Scientist: The target is an EVE domain-containing protein from Burkholderiales, with this sequence: MDVFFYWKDFNEDLKAGRVGSFRSNRDKLAELKDGAPDNIWLFKTPKGHKGRVQLLARLRWTDTPVKPVVREPDQSYIFYDPEHASSVRFSDSATEGAIDAASAWVRLHFPTAVRSNFQGENGQQALRGPMIKELERLANSLSTEPFYTPPPKP

The starting minibinder is: NAYAELLARLRRISPRLARRFQKAMRDSGSSSFAAVVRIFAAVLPDFLADQAARDRRNGRGRRRRRRRERALLDLLAEFQQQHQQQQ

Predicted complex (target, then binder):
């Protein structure tokens, strides 16, 4: 099982180094976590593309946080390893053709999430075998690069 | 072997935690007793925090959760003690 995750603040968080976890006050995140996922597939709606999505990244799930997390009450957390070899961002996923393919895929499988503009729990979905294989085929047509490279240490 | 023993006992107490633990052990690539203790000690607090957060959001019964929590914490302490005795 993998996880679909909608991340509208992707560019800001990545640029700021806010990586390694997601949080939610919704039960769905904890339920997805109980399914022991392997990967998280990240999506957003790019500016000017209302009702459409871009495939951003594939992240390696981890059950142990890479860095300490100060927990807020009533929040559930999922963790990924931003530096794992399997954690990649898709460097050419913003083309019209790539957005068309990702948007068709999400419209096919998660029409309720599209109608809600991915609000609340609709931004987080379980992915089963056939859906994962379809995403892997979409990803194979894209270039990848490491998801996160930390700044050089002093 | 400590991995198989702990996993079997976890499955009887909390199948959800057992799945998380098993996944974390597979990802580590180790089944050593040291890895079993280290990974269980890392996964359990996060799992308990998730359950507490869910219960607060839904108002579900704290008595059942606290009983299971105590059993899991006792199990961690048991394995930590066994590991220390083997060093």
């Amino acid at each position: 099982m993998d996880v679909f995750f909608y991340w509208k603040d992707f560019n800001e968080d990545l640029k700021a180094g806010r990586v390694g976890s997601f949080r939610s006050n919704r039960d769905k995140l904890a339920e997805l976590k109980d399914g022991a996922p392997d990967n998280i597939w990240l999506f957003k709606t790019p500016k000017g593309h209302k009702g459409r999505v871009q495939l951003l990244a594939r992240l390696r799930w981890t059950d142990t946080p890479v860095k300490p997390v100060v927990r807020e009450p009533d929040q559930s957390y999922i963790f990924y390893d931003p530096e794992h070899a399997s954690s990649v961002r898709f460097s050419d996923s913003a083309t019209e053709g790539a957005i068309d393919a990702a948007s068709a895929w999400v419209r096919l499988h998660f029409p309720t999430a599209v109608r809600s503009n991915f609000q609340g729990e609709n931004g987080q979905q379980a992915l089963r075998g056939p859906m994962i294989k379809e995403l892997e085929r979409l990803a194979n047509s894209l270039s990848t690069e490491p998801f996160y490279t930390p700044p050089p240490k002093p | 072997n400590a991995y198989a023993e702990l996993l079997a006992r976890l499955r009887r107490i909390s199948p959800r935690l057992a799945r998380r633990f098993q996944k974390a052990m597979r990802d580590s690539g180790s089944s050593s007793f040291a890895a079993v203790v280290r990974i269980f000690a890392a996964v359990l607090p996060d799992f308990l925090a998730d359950q507490a957060a869910r219960d607060r959001r839904n108002g579900r019964g704290r008595r059942r959760r606290r009983r299971r929590e105590r059993a899991l914490l006792d199990l961690l302490a048991e394995f930590q003690q066994q590991h220390q005795q083997q060093q």

Every structure and outcome we discuss is a model's prediction, with no experimental measurement behind it.

Does binding get worse or better when the binder has R to W at position 20?

Colleague: Worse, the model predicts. Binder R20 forms a salt bridge with target D34 and lies against target K33, despite their like charges. Tryptophan cannot form that bridge, which may be the cost, but the mutant has no reliable placement to inspect. The starting design remains the reference, meaning the best so far, on which each mutant is built.

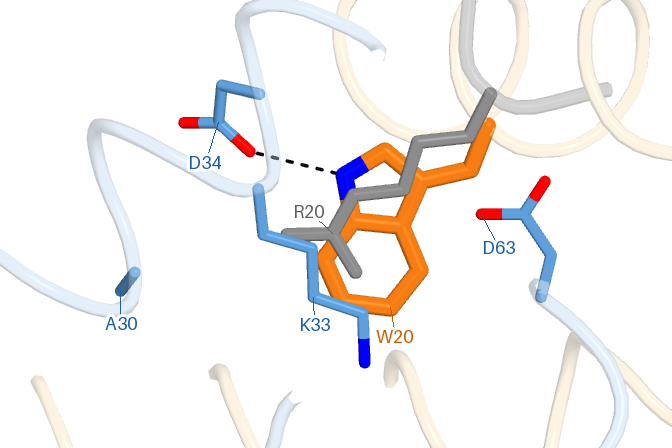
R to W at position 20 near target A30, K33, D34 and D63, with the old side chain gray, the new one orange and target residues blue. Here and below, any dashes link polar atoms that lie close in one sampled model; the text follows the consensus of the predictions, so the two can differ.

Scientist: Would A to P at position 42, together with A to Y at position 53, hurt the binder's grip?

Colleague: Yes, predicted binding weakens greatly. Both alanines sit in the binder's third helix, A42 against target T64 and A53 against target D74. The mutant cannot be placed with confidence. Proline may disrupt the helix, or tyrosine may be too bulky, but I can't separate the two.

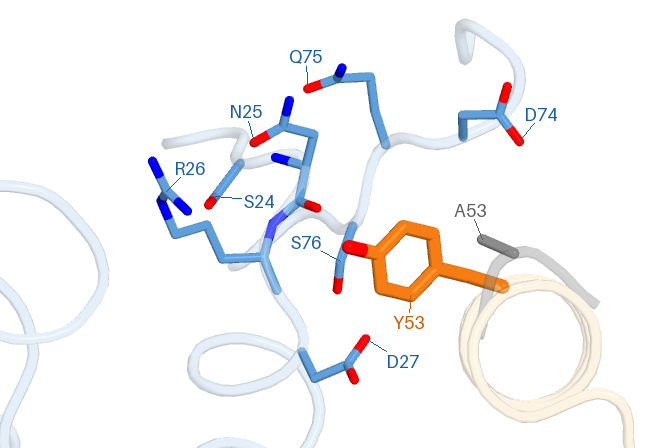
A to Y at position 53, with target S24 to D27 and D74 to S76.

Scientist: Is A to L at position 53 worse at binding than the reference?

Colleague: No, it's predicted to be better, and becomes the reference. Leucine rests against target D74 as alanine does, perhaps covering more surface. Elsewhere, binder R19 reaches target A36, and binder R20 moves its salt bridge from target D34 to D63, so the benefit may not be purely local.

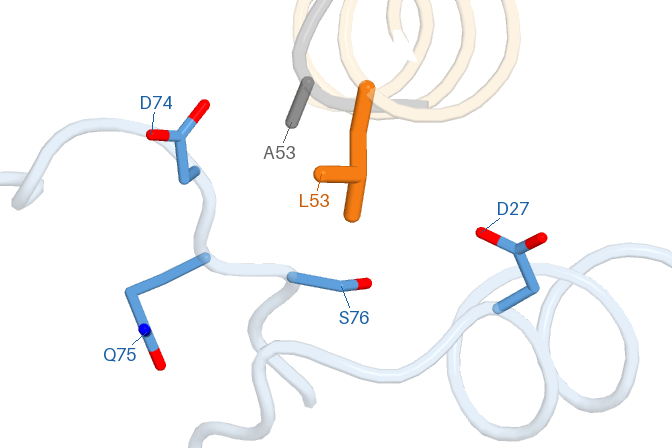
A to L at position 53, with target D27, D74, Q75 and S76.

Scientist: Does binding rise after A to P at position 49?

Colleague: No, it falls sharply in the prediction. Binder A49 only grazes target R71, so there is little direct contact to lose, yet the mutant finds no convincing bound arrangement. Proline lacks the backbone hydrogen that a helix uses for bonding, so it probably distorts the third helix, which carries much of the interface.

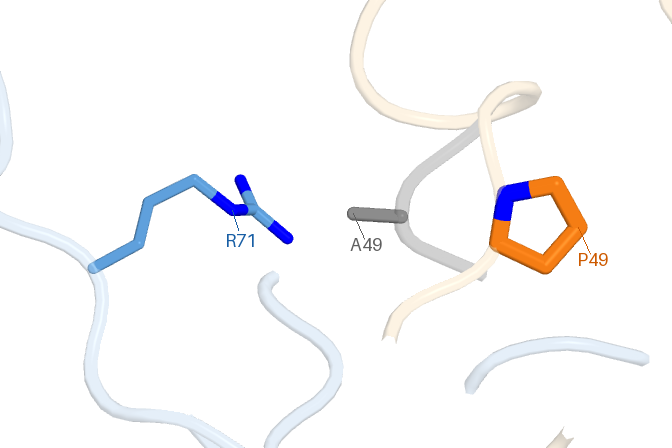
A to P at position 49, overlaid on the earlier design's pose, with target R71.

Scientist: Which way does binding go with A to K at both positions 24 and 49?

Colleague: It is expected to get far worse. Binder A24, in the second helix, sits against target D63, while binder A49 is beside target R71. Long lysines might crowd these spots, and one could repel R71. With two swaps and no dependable model of the complex, that remains a guess.

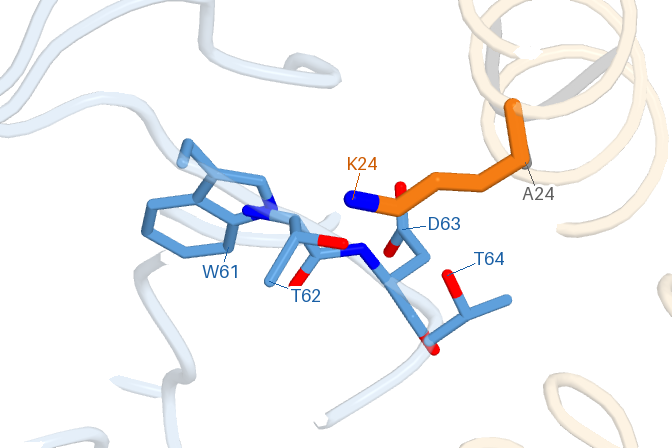
A to K at position 24, overlaid on the earlier design's pose, with target W61 to T64.

Scientist: Would D to S at position 50 loosen the binder's hold?

Colleague: Yes, modelled binding weakens. Binder D50, in the third helix, touches target A30 and K33, forms a salt bridge with K33 and hydrogen bonds to target S76. Serine manages only a hydrogen bond to K33. This spot seems to benefit from aspartate's charge and reach, so D50 stays.

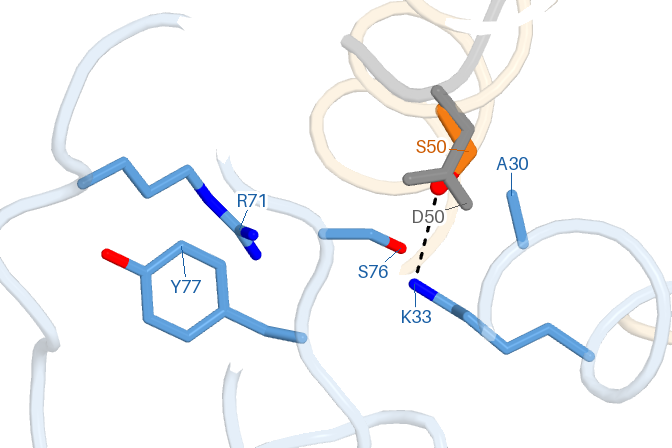
D to S at position 50, with target A30, K33, R71, S76 and Y77.

Scientist: Does D to N at position 46 bind worse than the reference?

Colleague: No, it's predicted to be far better, and is carried forward alongside L53. Binder D46, in the third helix, makes salt bridges with target K33 and R71. Asparagine instead hydrogen bonds to R71 and to the backbone of target D63. Binder V43 also settles against D63, and binder A49 against R71. Asparagine is about the size of aspartate but can donate hydrogen bonds as well as accept them. A neutral amide may also be easier to bury near the acidic D63, which could outweigh the lost salt bridges.

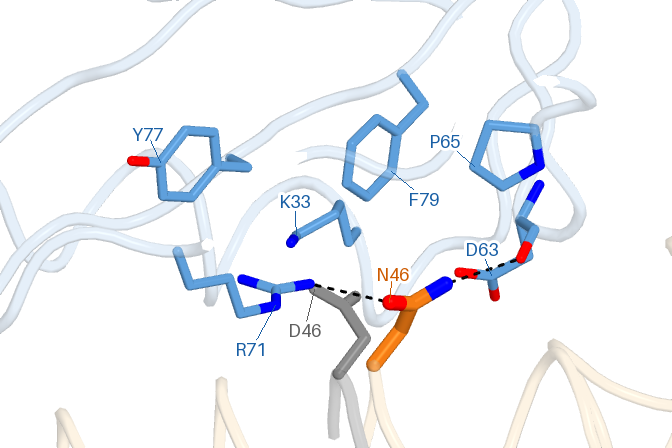
D to N at position 46, with target K33, D63, R71 and F79 among the residues drawn.

Scientist: Does binding rise after D to Q at position 27 and R to L at position 54?

Colleague: Yes, computed binding rises, and both swaps join the reference. In the second helix, binder D27 only brushes target W61, whereas Q27 hydrogen bonds to its backbone and lies against target R60. In the third helix, binder L54 gives up arginine's salt bridge with target D34, keeps contact with target A30 and E31, and adds the target's own D27. Either the new hydrogen bond or the leucine's packing could account for the gain, as could both.

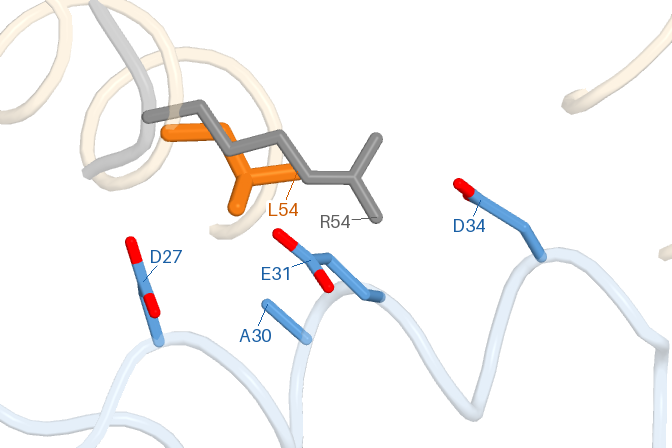
R to L at position 54, with target D27, A30, E31 and D34.

Scientist: Is the mutant with L to I at position 53 and R to A at position 63 a poorer binder than the reference?

Colleague: No, they're comparable in the prediction, so the reference stands. Binder L53 contacts target D74 and S76; isoleucine keeps S76 and trades D74 for target D27, which also gains a salt bridge from binder R57. Binder position 63, in the fourth helix, has no lasting target contact either way. Position 53 appears to accept either branched hydrophobic side chain.

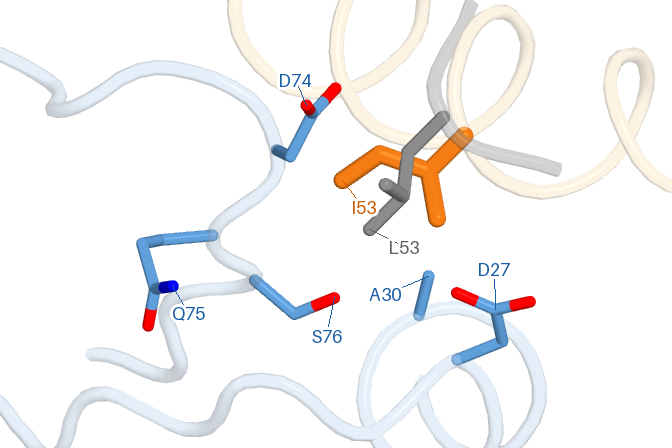
L to I at position 53, with target D27, A30 and D74 to S76.

Scientist: Would A to V at position 42, with N to D at position 46, hurt the grip?

Colleague: Yes, predicted binding is much weaker. Binder V42 keeps alanine's contact with target T64 and adds P65. Binder D46 regains its salt bridges with target K33 and R71 but loses the bond to target D63's backbone, and binder R19 loses its contacts with target D34, G35 and A36. The earlier result at position 46 makes aspartate the likelier culprit, though valine's share is unknown.

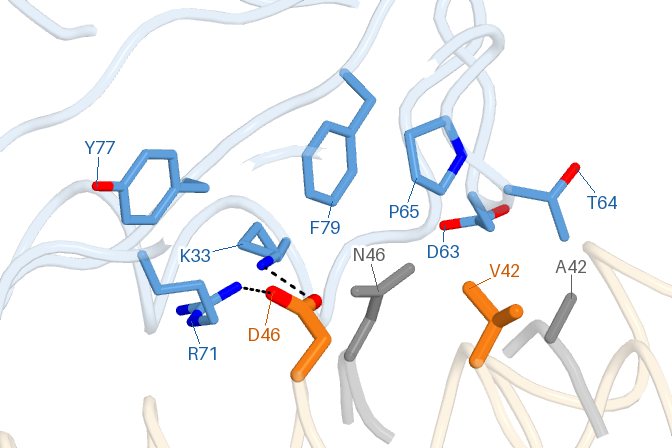
N to D at position 46 and A to V at position 42, with target residues including K33, D63, T64, P65 and R71.

Scientist: Is A to S at position 24 worse than the reference?

Colleague: No, their computed binding is about equal, and alanine stays. Binder A24 now just skims target T64, and serine makes only glancing contact with target W61, D63 and T64. A small hydroxyl seems to fit without finding a useful partner.

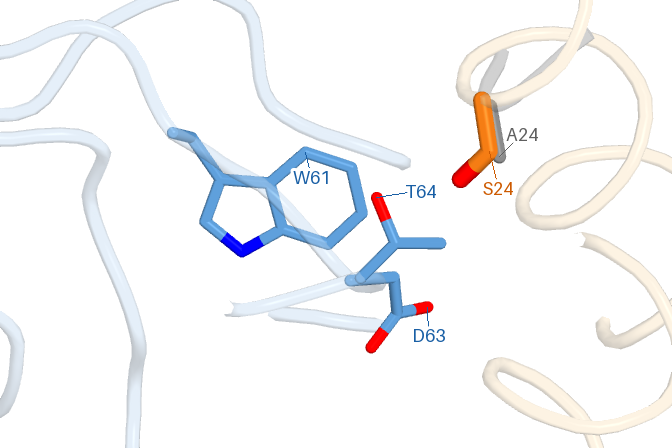
A to S at position 24, with target W61, D63 and T64.

Scientist: Tell me whether binding rises after N to V at position 46.

Colleague: No, it's predicted to fall. Valine leans on target F79, but its side chain cannot make asparagine's hydrogen bonds to target R71 and the D63 backbone. This suggests that being neutral is only part of what suits N46 to the site, and that its polar bonds matter too.

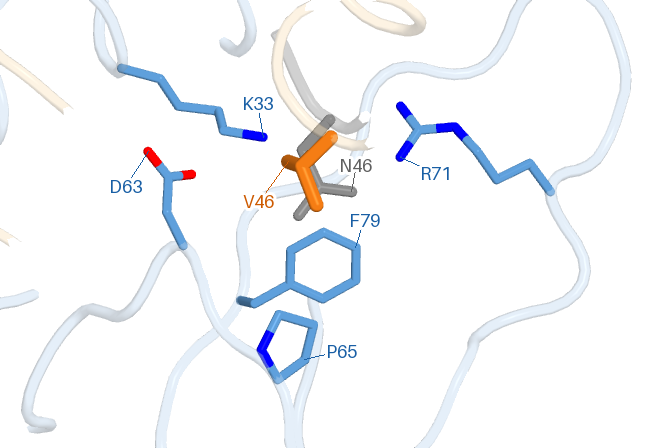
N to V at position 46, with target K33, D63, P65, R71 and F79.

Scientist: Does binding get worse or better with A to S at position 24 plus N to R at position 58?

Colleague: Most likely neither, according to the model, so neither swap is kept. Binder S24 again grazes target W61, D63 and T64. Binder N58, in the third helix, has no stable target contact, while arginine reaches target E31 for a salt bridge. A bridge at the rim may add little because water competes for both charges.

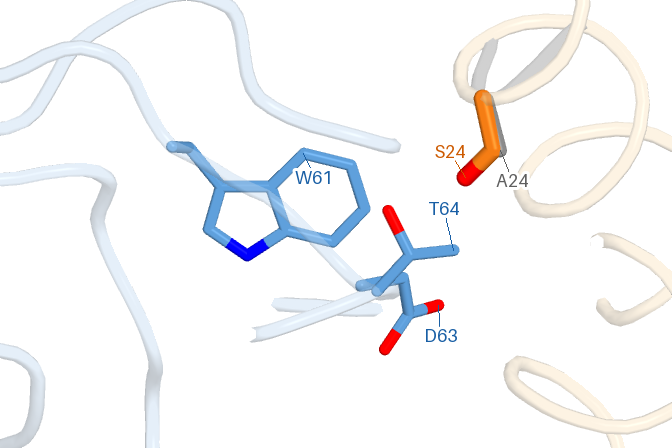
A to S at position 24, shown beside target W61, D63 and T64.

Scientist: Would R to A at position 16 and K to M at position 23 weaken the hold?

Colleague: Yes, by a large predicted margin. Both lie in the binder's second helix. A16 still touches target D34 but lacks arginine's salt bridge to it. Binder K23 rests on target A36 and W61, hydrogen bonds to the A36 backbone and pairs with target D38; methionine merely touches D38 and W61. Binder R19 also loses contact with target G35 and A36. Removing positive charges that face acidic residues plausibly explains the drop, though I can't apportion it.

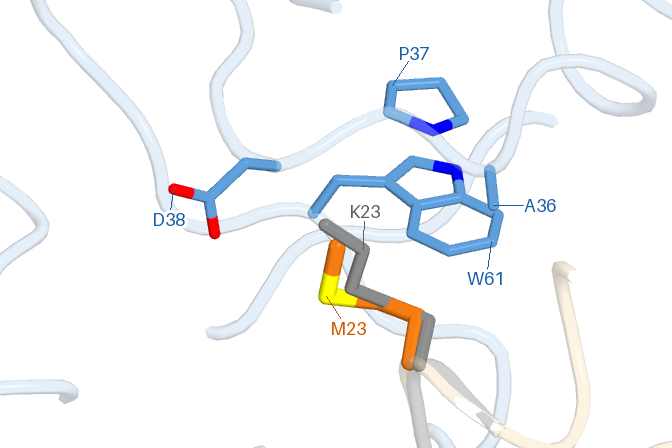
K to M at position 23, with target A36, P37, D38 and W61.

Scientist: Is N to R at position 58, combined with R to E at position 66, worse than the reference?

Colleague: No, expected binding is similar, and the reference is unchanged. Binder R58 again pairs with target E31, and binder R57 with target D27, without evident benefit. Binder position 66, in the fourth helix, makes no persistent target contact with either charge, which may be why the reversal is tolerated.

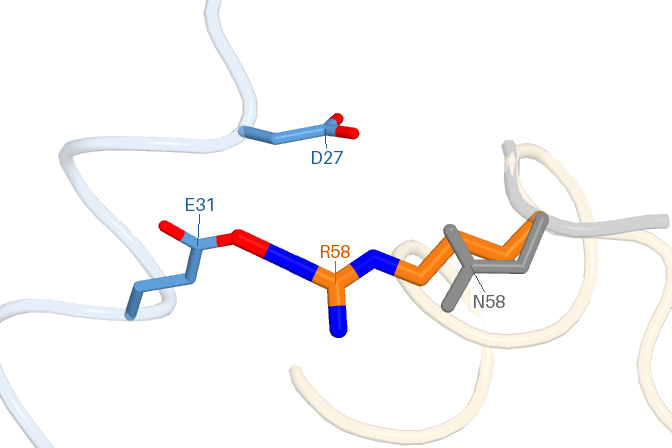
N to R at position 58, with target D27 and E31.

Scientist: Does binding rise after K to I at position 23?

Colleague: No, the model has it falling steeply. Isoleucine keeps contact with target A36 but loses the backbone hydrogen bond, the contact with target W61 and the salt bridge with target D38. Nearby, binder R19 lets go of target D34 and G35, and binder R20 no longer rests on target K33. This single swap shows that K23 matters in the predictions, probably because its long, charged side chain anchors the second helix to this target loop.

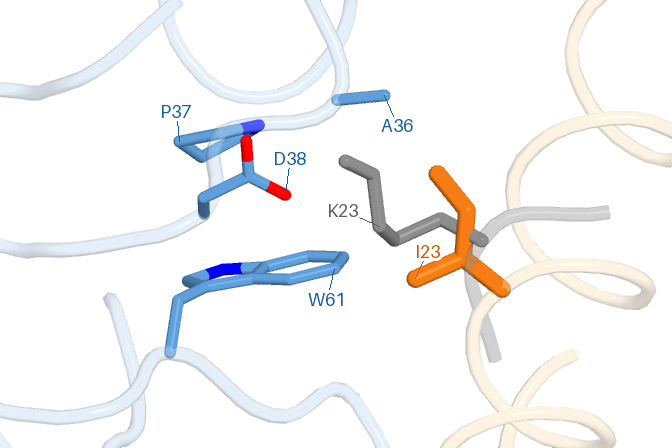
K to I at position 23, with target A36, P37, D38 and W61.

Scientist: And is binding worse or better with N to R at position 58 alone?

Colleague: Neither, by the prediction, so asparagine stays. Here neither side chain holds a steady contact with the target. The bridge to target E31 seen in the paired swaps thus appears to come and go with little consequence.

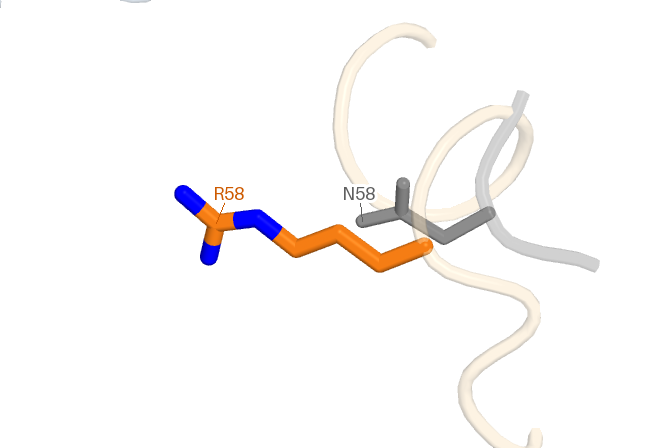
N to R at position 58, with no target residue near enough to be drawn.

Scientist: Which design comes out best overall?

Colleague: The current reference, which is predicted to bind far better than the start, with a confidently modelled interface. It carries D to Q at position 27, D to N at position 46, A to L at position 53 and R to L at position 54.

Its sequence is: NAYAELLARLRRISPRLARRFQKAMRQSGSSSFAAVVRIFAAVLPNFLADQALLDRRNGRGRRRRRRRERALLDLLAEFQQQHQQQQ

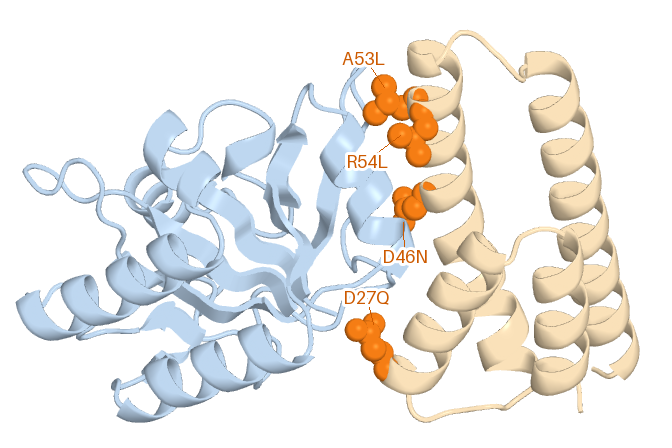
The whole final complex, with the target pale blue, the binder pale orange and the side chains that differ from the start as orange spheres.

Scientist: So what does this target want from a binder?

Colleague: The predictions favor positive side chains along the binder's second helix, facing the target's acids: R16 to target D34, R20 to target D63 and K23 to target D38, with binder R19 bonding to the D34 backbone. Single swaps support K23 most strongly, and R20 as well. Binder Q27 adds a bond to target W61's backbone, though its benefit is seen only together with L54.

On the third helix, they favor a neutral amide at position 46, bonding to target R71 and the D63 backbone, and an aspartate at 50 facing target K33. Leucine or isoleucine suits position 53, near target S76, and leucine fits at 54, over target A30 and E31. Small residues are the safer choice at binder positions 24, 42 and 49, while the swaps at 58, 63 and 66 make little difference.

The predictions argue against proline in the third helix, hydrophobic replacements for binder R20, K23 or N46, and aspartate at 46. An extra salt bridge is no guarantee of stronger predicted binding: the largest gain comes where salt bridges give way to well-placed hydrogen bonds.